# Reading a binder interface on a Caenorhabditis Skp1-related protein

An arginine stands at one end of this site, offering a long hydrocarbon stem to lean on and a charged tip for hydrogen bonds. It belongs to a Skp1-related protein from Caenorhabditis, the target of a helical minibinder.

Target sequence: MELSGERKLRFKTSDGKIIESYENPFKLSQTIKDCLENNGGIPEEIPLESISSTTLKNIIKWLDFYKNLEFEEEVRDEQGHLGTCFLQEFDIKFFSTIDLIEINQILKASKFLDIDRLRRAGCAHMATLIRGSSVEEMKNFFAFDSDDDEEQMA

Starting binder: EEEEEEEEEEELRELFLALLKAARALESGKPGEYVKLMKKILKKFEDVDYLEELIDFLEYLVRNQ

Predicted structure:
Amino acid sequence: MELSGERKLRFKTSDGKIIESYENPFKLSQTIKDCLENNGGIPEEIPLESISSTTLKNIIKWLDFYKNLEFEEEVRDEQGHLGTCFLQEFDIKFFSTIDLIEINQILKASKFLDIDRLRRAGCAHMATLIRGSSVEEMKNFFAFDSDDDEEQMA
Amino acid sequence: EEEEEEEEEEELRELFLALLKAARALESGKPGEYVKLMKKILKKFEDVDYLEELIDFLEYLVRNQ
């Protein structure tokens, strides 16, 4: 079997760093696939002006795990309610080591890079955090604050 | 840059606290309260492009516990 995807990709991130990866993991990114097809090959650098090196490294870690795996199709009932959870054991471990602000950055980046399954996994993880938390735990997770931050929106 | 990160963190915190309260209403069998809270959330946080997907999974978890 040919080791397609062994060709290197070089990304220039929003913080000016060069991050190297490979073609195969990025087959899960429709944006990168389109970029490579439209360019007729691998450009010397792929600018990612809105994505930091920290965020991109996290995305590459996720992509590397899933690069040779297949995904199940989303299932919805007749009313459009979701019938599939997309959290696998790897996703739970992956996101559990990443603070919520960075997960938000990963989700924004996954929309730009069109990595649908990463965005879905991140949303599912955030949902489990929300359902499993208390108001006090949520306040502590973000930052030390005064007691009036729990006020409802008008 | 630092100010932008603080504003983003505050918005995310406000969103998650609001969703937590809505989830508690749904878990407590108060669907009228849940709908009222969700209308406010969807209006206030319309700029969060993954919001509907996040709500989708939140509801899934409540239905499938």

All structures here are computed, and each outcome comes from comparing predicted interface scores rather than from measurement.

The binder has 65 residues, so any higher residue number belongs to the target. Its first helix lies along Ile101, Ile130 and Phe142, while its third crosses Cys123, Ala127 and Arg131. Each candidate makes substitutions in the reference, the best binder so far.

## 1. Binder positions 20 and 61

Q: What do Leu20→Val and Leu61→Gln do to the starting design?

A: They bring a predicted gain. Val20 keeps the leucine's neighbours and adds Met138. Leu61 simply rested against Ala127, Thr128 and Arg131, whereas Gln61 hydrogen-bonds to Thr128, Arg131 and the backbone of Ala124. An amide plausibly suits this partly polar spot, though the two substitutions cannot be credited separately. Both enter the reference.

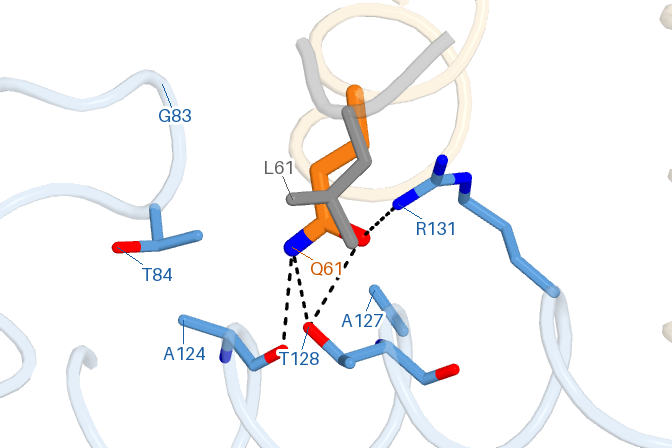
Leu61→Gln near Ala124, Ala127, Thr128 and Arg131, with the old side chain gray, the new one orange and target residues blue. Dashes in these pictures mark polar contacts in a single prediction; only those that persist from model to model count as bonds in the text.

## 2. Binder positions 23 and 53

Q: How does a candidate with Ala23→Ile and Glu53→Asp fare?

A: It ranks worse. Asp53 preserves the salt bridge to Arg119 and the contact with Cys123. Ala23 only grazed Ile130, but Ile23 reaches Arg131, and Gln61 loses its hydrogen bond to that arginine. The added bulk may disturb the arrangement there.

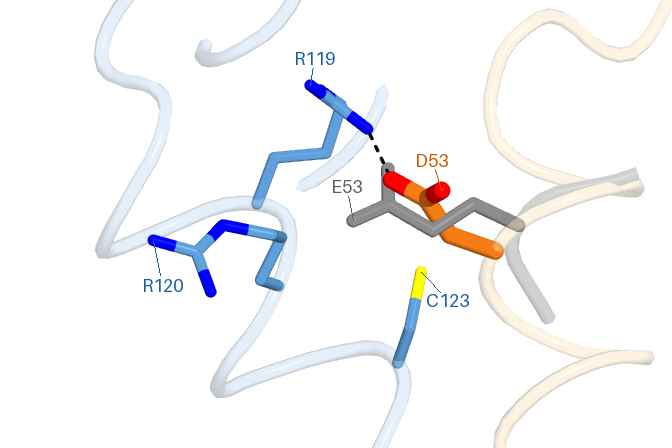
Glu53→Asp beside Arg119, Arg120 and Cys123.

## 3. Binder positions 27 and 49

Q: What follows from Glu27→Ala with Asp49→Ser?

A: A large predicted loss follows. Position 27 gives up its faint contact with Arg131, and Ser49 scarcely reaches Lys111, where Asp49 rested. The binder shifts, and its first helix loses contacts with Ile130 and Met138. Both acids lay near positive target residues, so their charge may have helped position the binder.

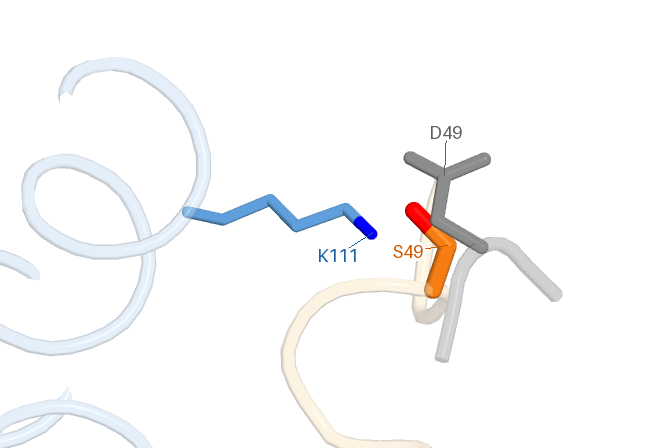
Asp49→Ser next to Lys111.

## 4. Binder positions 54 and 58

Q: Where do Leu54→Tyr and Leu58→Phe leave the design?

A: It is far inferior by the score. Leu54 fitted among Cys123, Met126, Ala127 and Ile130, but Tyr54 retains only Met126. Phe58 keeps Arg131 and loses Ile130, while Gln61 sheds its bonds to Ala124 and Arg131. The rings probably keep the helix from seating closely.

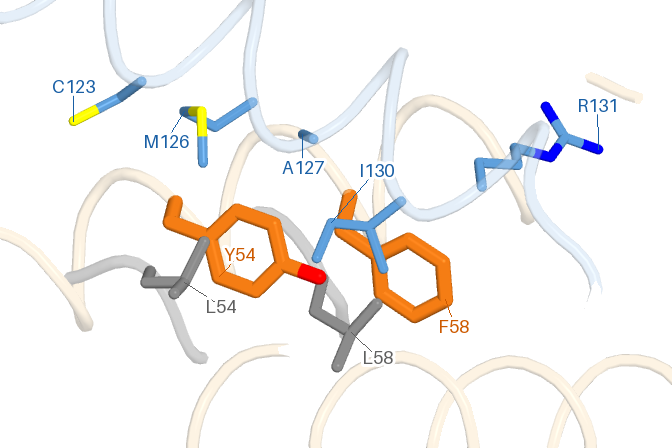
Leu54→Tyr and Leu58→Phe facing Cys123, Met126, Ala127, Ile130 and Arg131.

## 5. Binder positions 19 and 24

Q: What happens with Leu19→Ala and Arg24→Pro?

A: The candidate ranks far worse, and the model cannot place it reliably. In the reference, Leu19 covers Ile130 and Arg24 brushes Ser133 and Ser134. Alanine removes hydrophobic surface, and proline lacks the backbone NH a helix relies on. Either could be responsible.

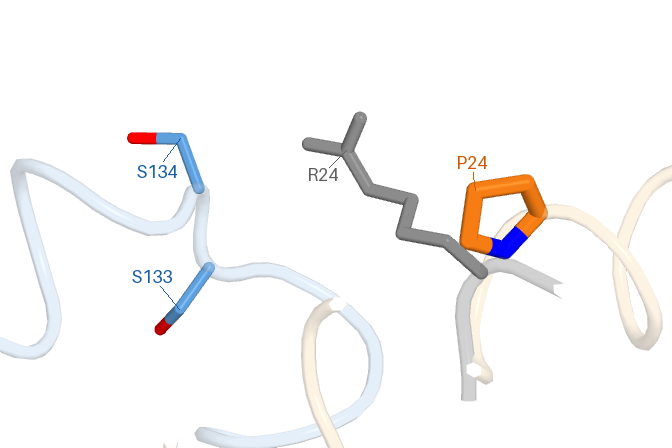
Arg24→Pro near Ser133 and Ser134.

## 6. Binder positions 60 and 61

Q: How do Tyr60→Asn and Gln61→Asn compare with the reference?

A: They produce a predicted loss. Position 60 trades contact with Gly83 for a hydrogen bond to His81. Asn61 has glutamine's amide on a shorter stem, and it loses the hydrogen bonds to Ala124, Thr128 and Arg131. Reach therefore appears to matter along with polarity.

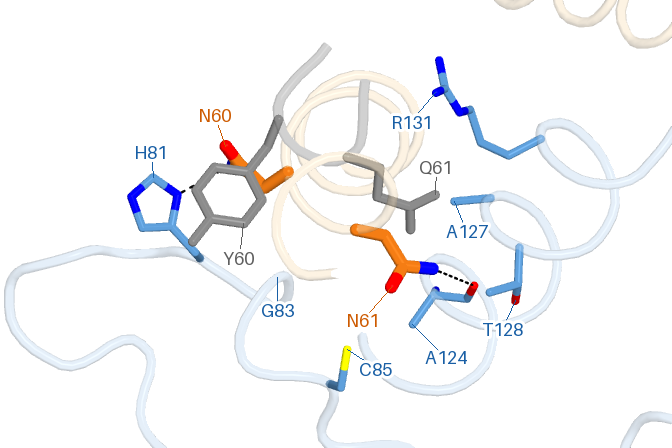
Tyr60→Asn and Gln61→Asn among His81, Gly83, Ala124, Thr128 and Arg131.

## 7. Binder positions 23 and 27

Q: What is the effect of Ala23→Val plus Glu27→Trp?

A: The result is inferior by the score. Val23 skims Ile130, just as alanine did. Trp27 leans on Arg131 more fully than the glutamate, but it has no negative charge, and the binder's Gln65 loses its hydrogen bond to the arginine. As in candidate 2, extra bulk here coincides with a lost polar bond.

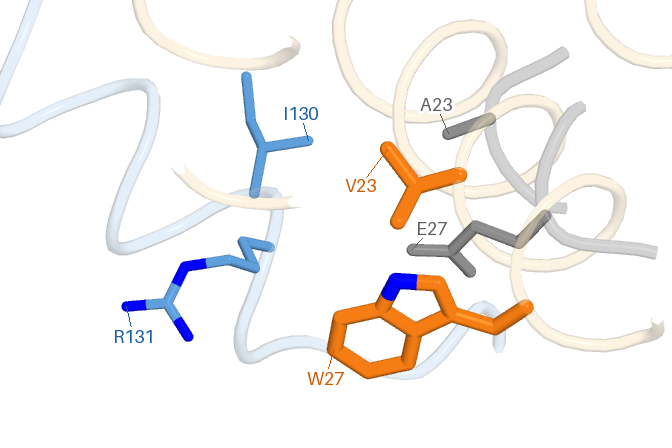
Ala23→Val and Glu27→Trp beside Ile130 and Arg131.

## 8. Binder positions 21 and 49

Q: What comes of Lys21→Ala and Asp49→Glu?

A: The ranking is essentially unchanged, and the reference stays. Ala21 drops the lysine's contact with Val135, and Glu49 meets Lys111 only lightly. Neither close contact seems essential. Unlike the serine in candidate 3, glutamate keeps the negative charge, which may be what counts.

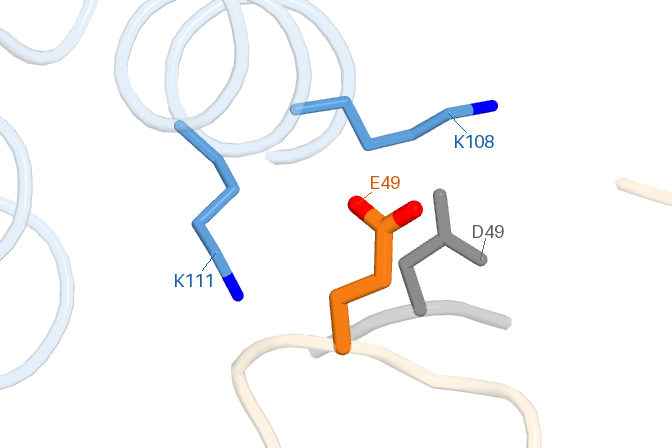
Asp49→Glu near Lys108 and Lys111.

## 9. Binder positions 54 and 58

Q: How does Leu54→Lys perform alongside Leu58→Phe?

A: The predicted loss is large, and no dependable binding arrangement emerges. Lysine would bring a charge into the nonpolar patch around Met126 and Ile130 that leucine covers, a likely penalty. Phe58, shared with candidate 4, may also contribute.

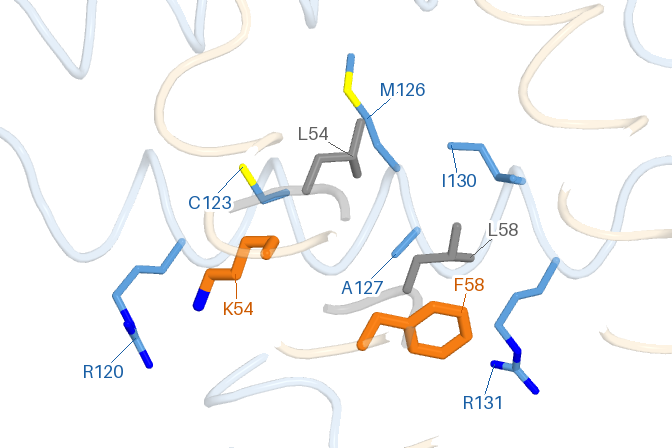
Leu54→Lys and Leu58→Phe, overlaid on the reference pose, with Cys123, Met126, Ala127, Ile130 and Arg131.

## 10. Binder positions 54 and 60

Q: What about Leu54→Asp with Tyr60→Leu?

A: This pair ranks far worse, and its placement on the target is uncertain. Aspartate would put a carboxylate, which is costly to strip of water, in the same nonpolar patch. That seems the likelier cause, although the ring that lay against Gly83 is gone too.

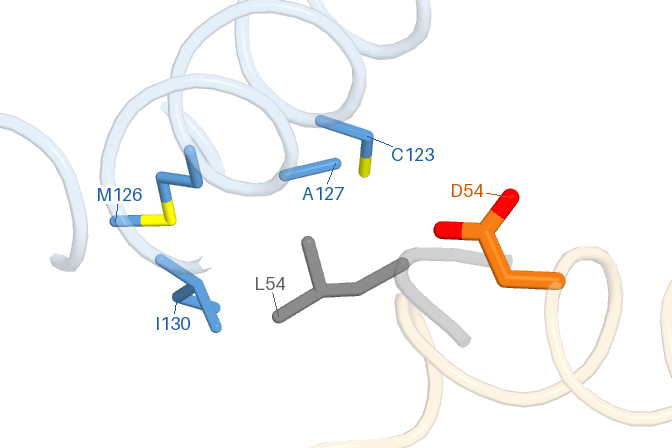
Leu54→Asp, overlaid on the reference pose, with Cys123, Met126, Ala127 and Ile130.

## 11. Binder positions 17 and 54

Q: How do Leu17→Gln and Leu54→Phe turn out?

A: They are much inferior by the score. Leu17 touched Val135, Met138 and Lys139, while Gln17 finds no lasting partner. Phe54 keeps all of leucine's neighbours, so its contacts reveal no fault. The lost hydrophobic contact at 17 may explain the result, though a poorly fitting ring remains possible.

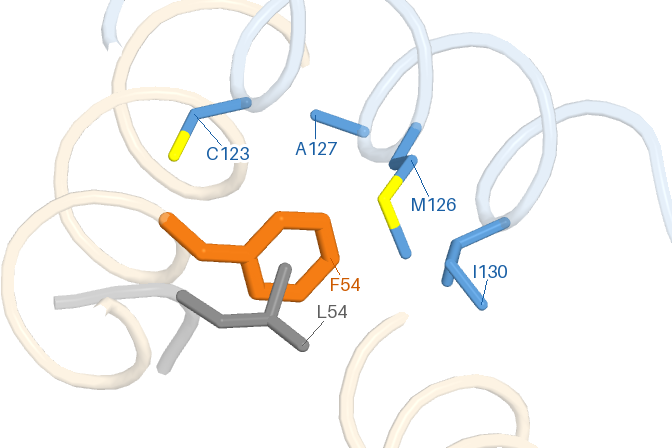
Leu54→Phe against Cys123, Met126, Ala127 and Ile130.

## 12. Binder positions 12 and 62

Q: Where does a candidate with Leu12→Phe and Val62→Ile rank?

A: It ranks better. Phe12 retains Ile101 and Asn104 and exchanges Phe142 for Leu100 and Met126, suggesting that the ring fills this hydrophobic hollow more fully. Ile62 rests on Arg131 as valine did, and the binder's Leu58 gains Ala127. Either substitution may contribute, and both join the reference.

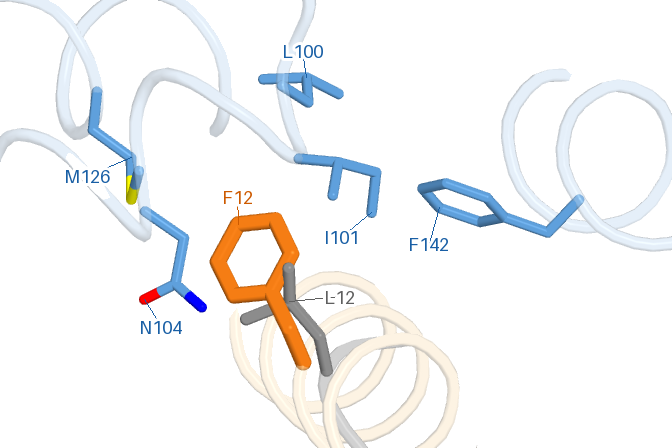
Leu12→Phe among Leu100, Ile101, Asn104, Met126 and Phe142.

## 13. Binder positions 17 and 19

Q: What do Leu17→Met and Leu19→Glu bring?

A: They bring a large predicted loss. The binder adopts a different pose, with Met17 away from Val135 and Met138. Position 19 leaves Ile130, and its glutamate forms a salt bridge with Lys108. That ion pair apparently cannot replace the hydrophobic contacts.

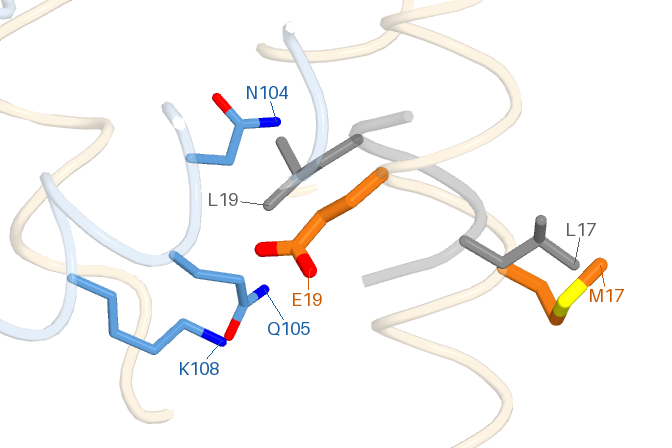
Leu17→Met and Leu19→Glu, with the earlier binder overlaid on the new pose, near Asn104, Gln105 and Lys108.

## 14. Binder positions 17 and 57

Q: How does the design respond to Leu17→Ile and Phe57→Met?

A: It ranks about level, so neither is kept. Ile17 holds Met138 and swaps Val135 for Phe142, staying engaged where the candidates with glutamine or methionine did not. Phe57 lay against Arg120, Cys123 and Ala124, whereas Met57 meets Ala124 and Ala127. Both positions remain nonpolar, which may explain the tolerance.

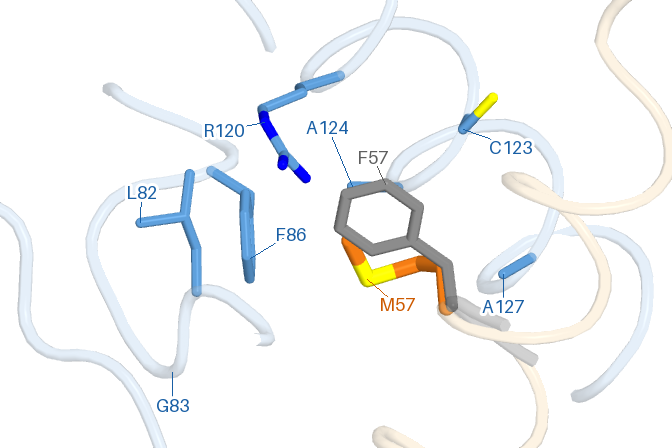
Phe57→Met near Arg120, Cys123, Ala124 and Ala127.

## 15. Binder positions 13 and 57

Q: And Arg13→Lys together with Phe57→Met?

A: The score shows no clear difference, and the reference stands. Lys13 keeps arginine's charge and its contact with Phe142, adding Ile101 and Phe144. Met57 again settles on Ala124 and Ala127. New contacts alone do not guarantee a predicted gain.

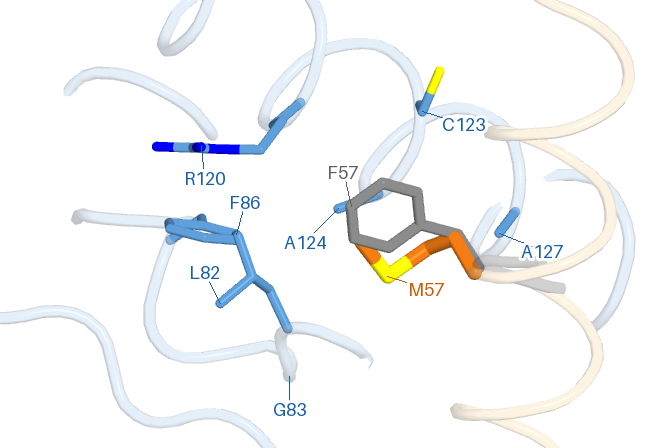
Phe57→Met with Arg120, Cys123, Ala124 and Ala127, in the candidate carrying Lys13.

## 16. Binder positions 24 and 57

Q: What results from Arg24→Lys with Phe57→Met?

A: The candidate roughly ties the reference and is not adopted. Lys24 preserves the hydrogen bond to the backbone of Ser133, adds one to the backbone of Arg131 and loses Ser134. Met57 contacts Cys123, Ala124 and Ala127. Its repeated neutrality suggests that an aromatic ring is optional here.

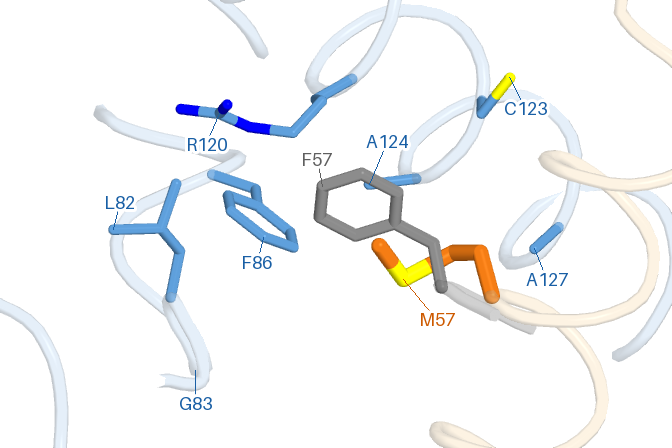
Phe57→Met with Arg120, Cys123, Ala124 and Ala127, in the candidate carrying Lys24.

## What this target wants from a binder

Candidate 12 is the best overall, carrying Leu12→Phe, Leu20→Val, Leu61→Gln and Val62→Ile. It is superior to the start by the score, and its interface is predicted with confidence.

Final binder: EEEEEEEEEEEFRELFLALVKAARALESGKPGEYVKLMKKILKKFEDVDYLEELIDFLEYQIRNQ

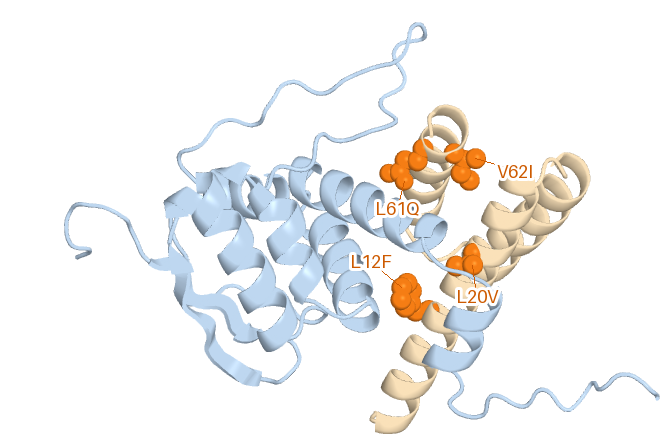
The final complex, with the target pale blue, the binder pale orange and the side chains that differ from the start as orange spheres.

Because substitutions came in pairs, preferences at single positions are inferences. The predictions favor a hydrophobic face on the first helix: Phe12 and the untested Phe16 toward Leu100 and Met126, leucine or isoleucine at 17 toward Met138, and Leu19 and Val20 against Ile130. On the third helix they favor leucines at 54 and 58, with phenylalanine or methionine at 57.

Around this core, they favor glutamine at 61 to reach Thr128 and Arg131, and isoleucine at 62 against that arginine. They also favor keeping the acids at 27, 49 and 53 and a basic side chain at 13 and 24.

The patterns to avoid are those that accompany predicted losses: a charge or ring at 54, a ring at 58, polar replacements at 17 or 19, proline within the first helix, a shorter amide at 61, and extra bulk at 23 or 27 beside Arg131.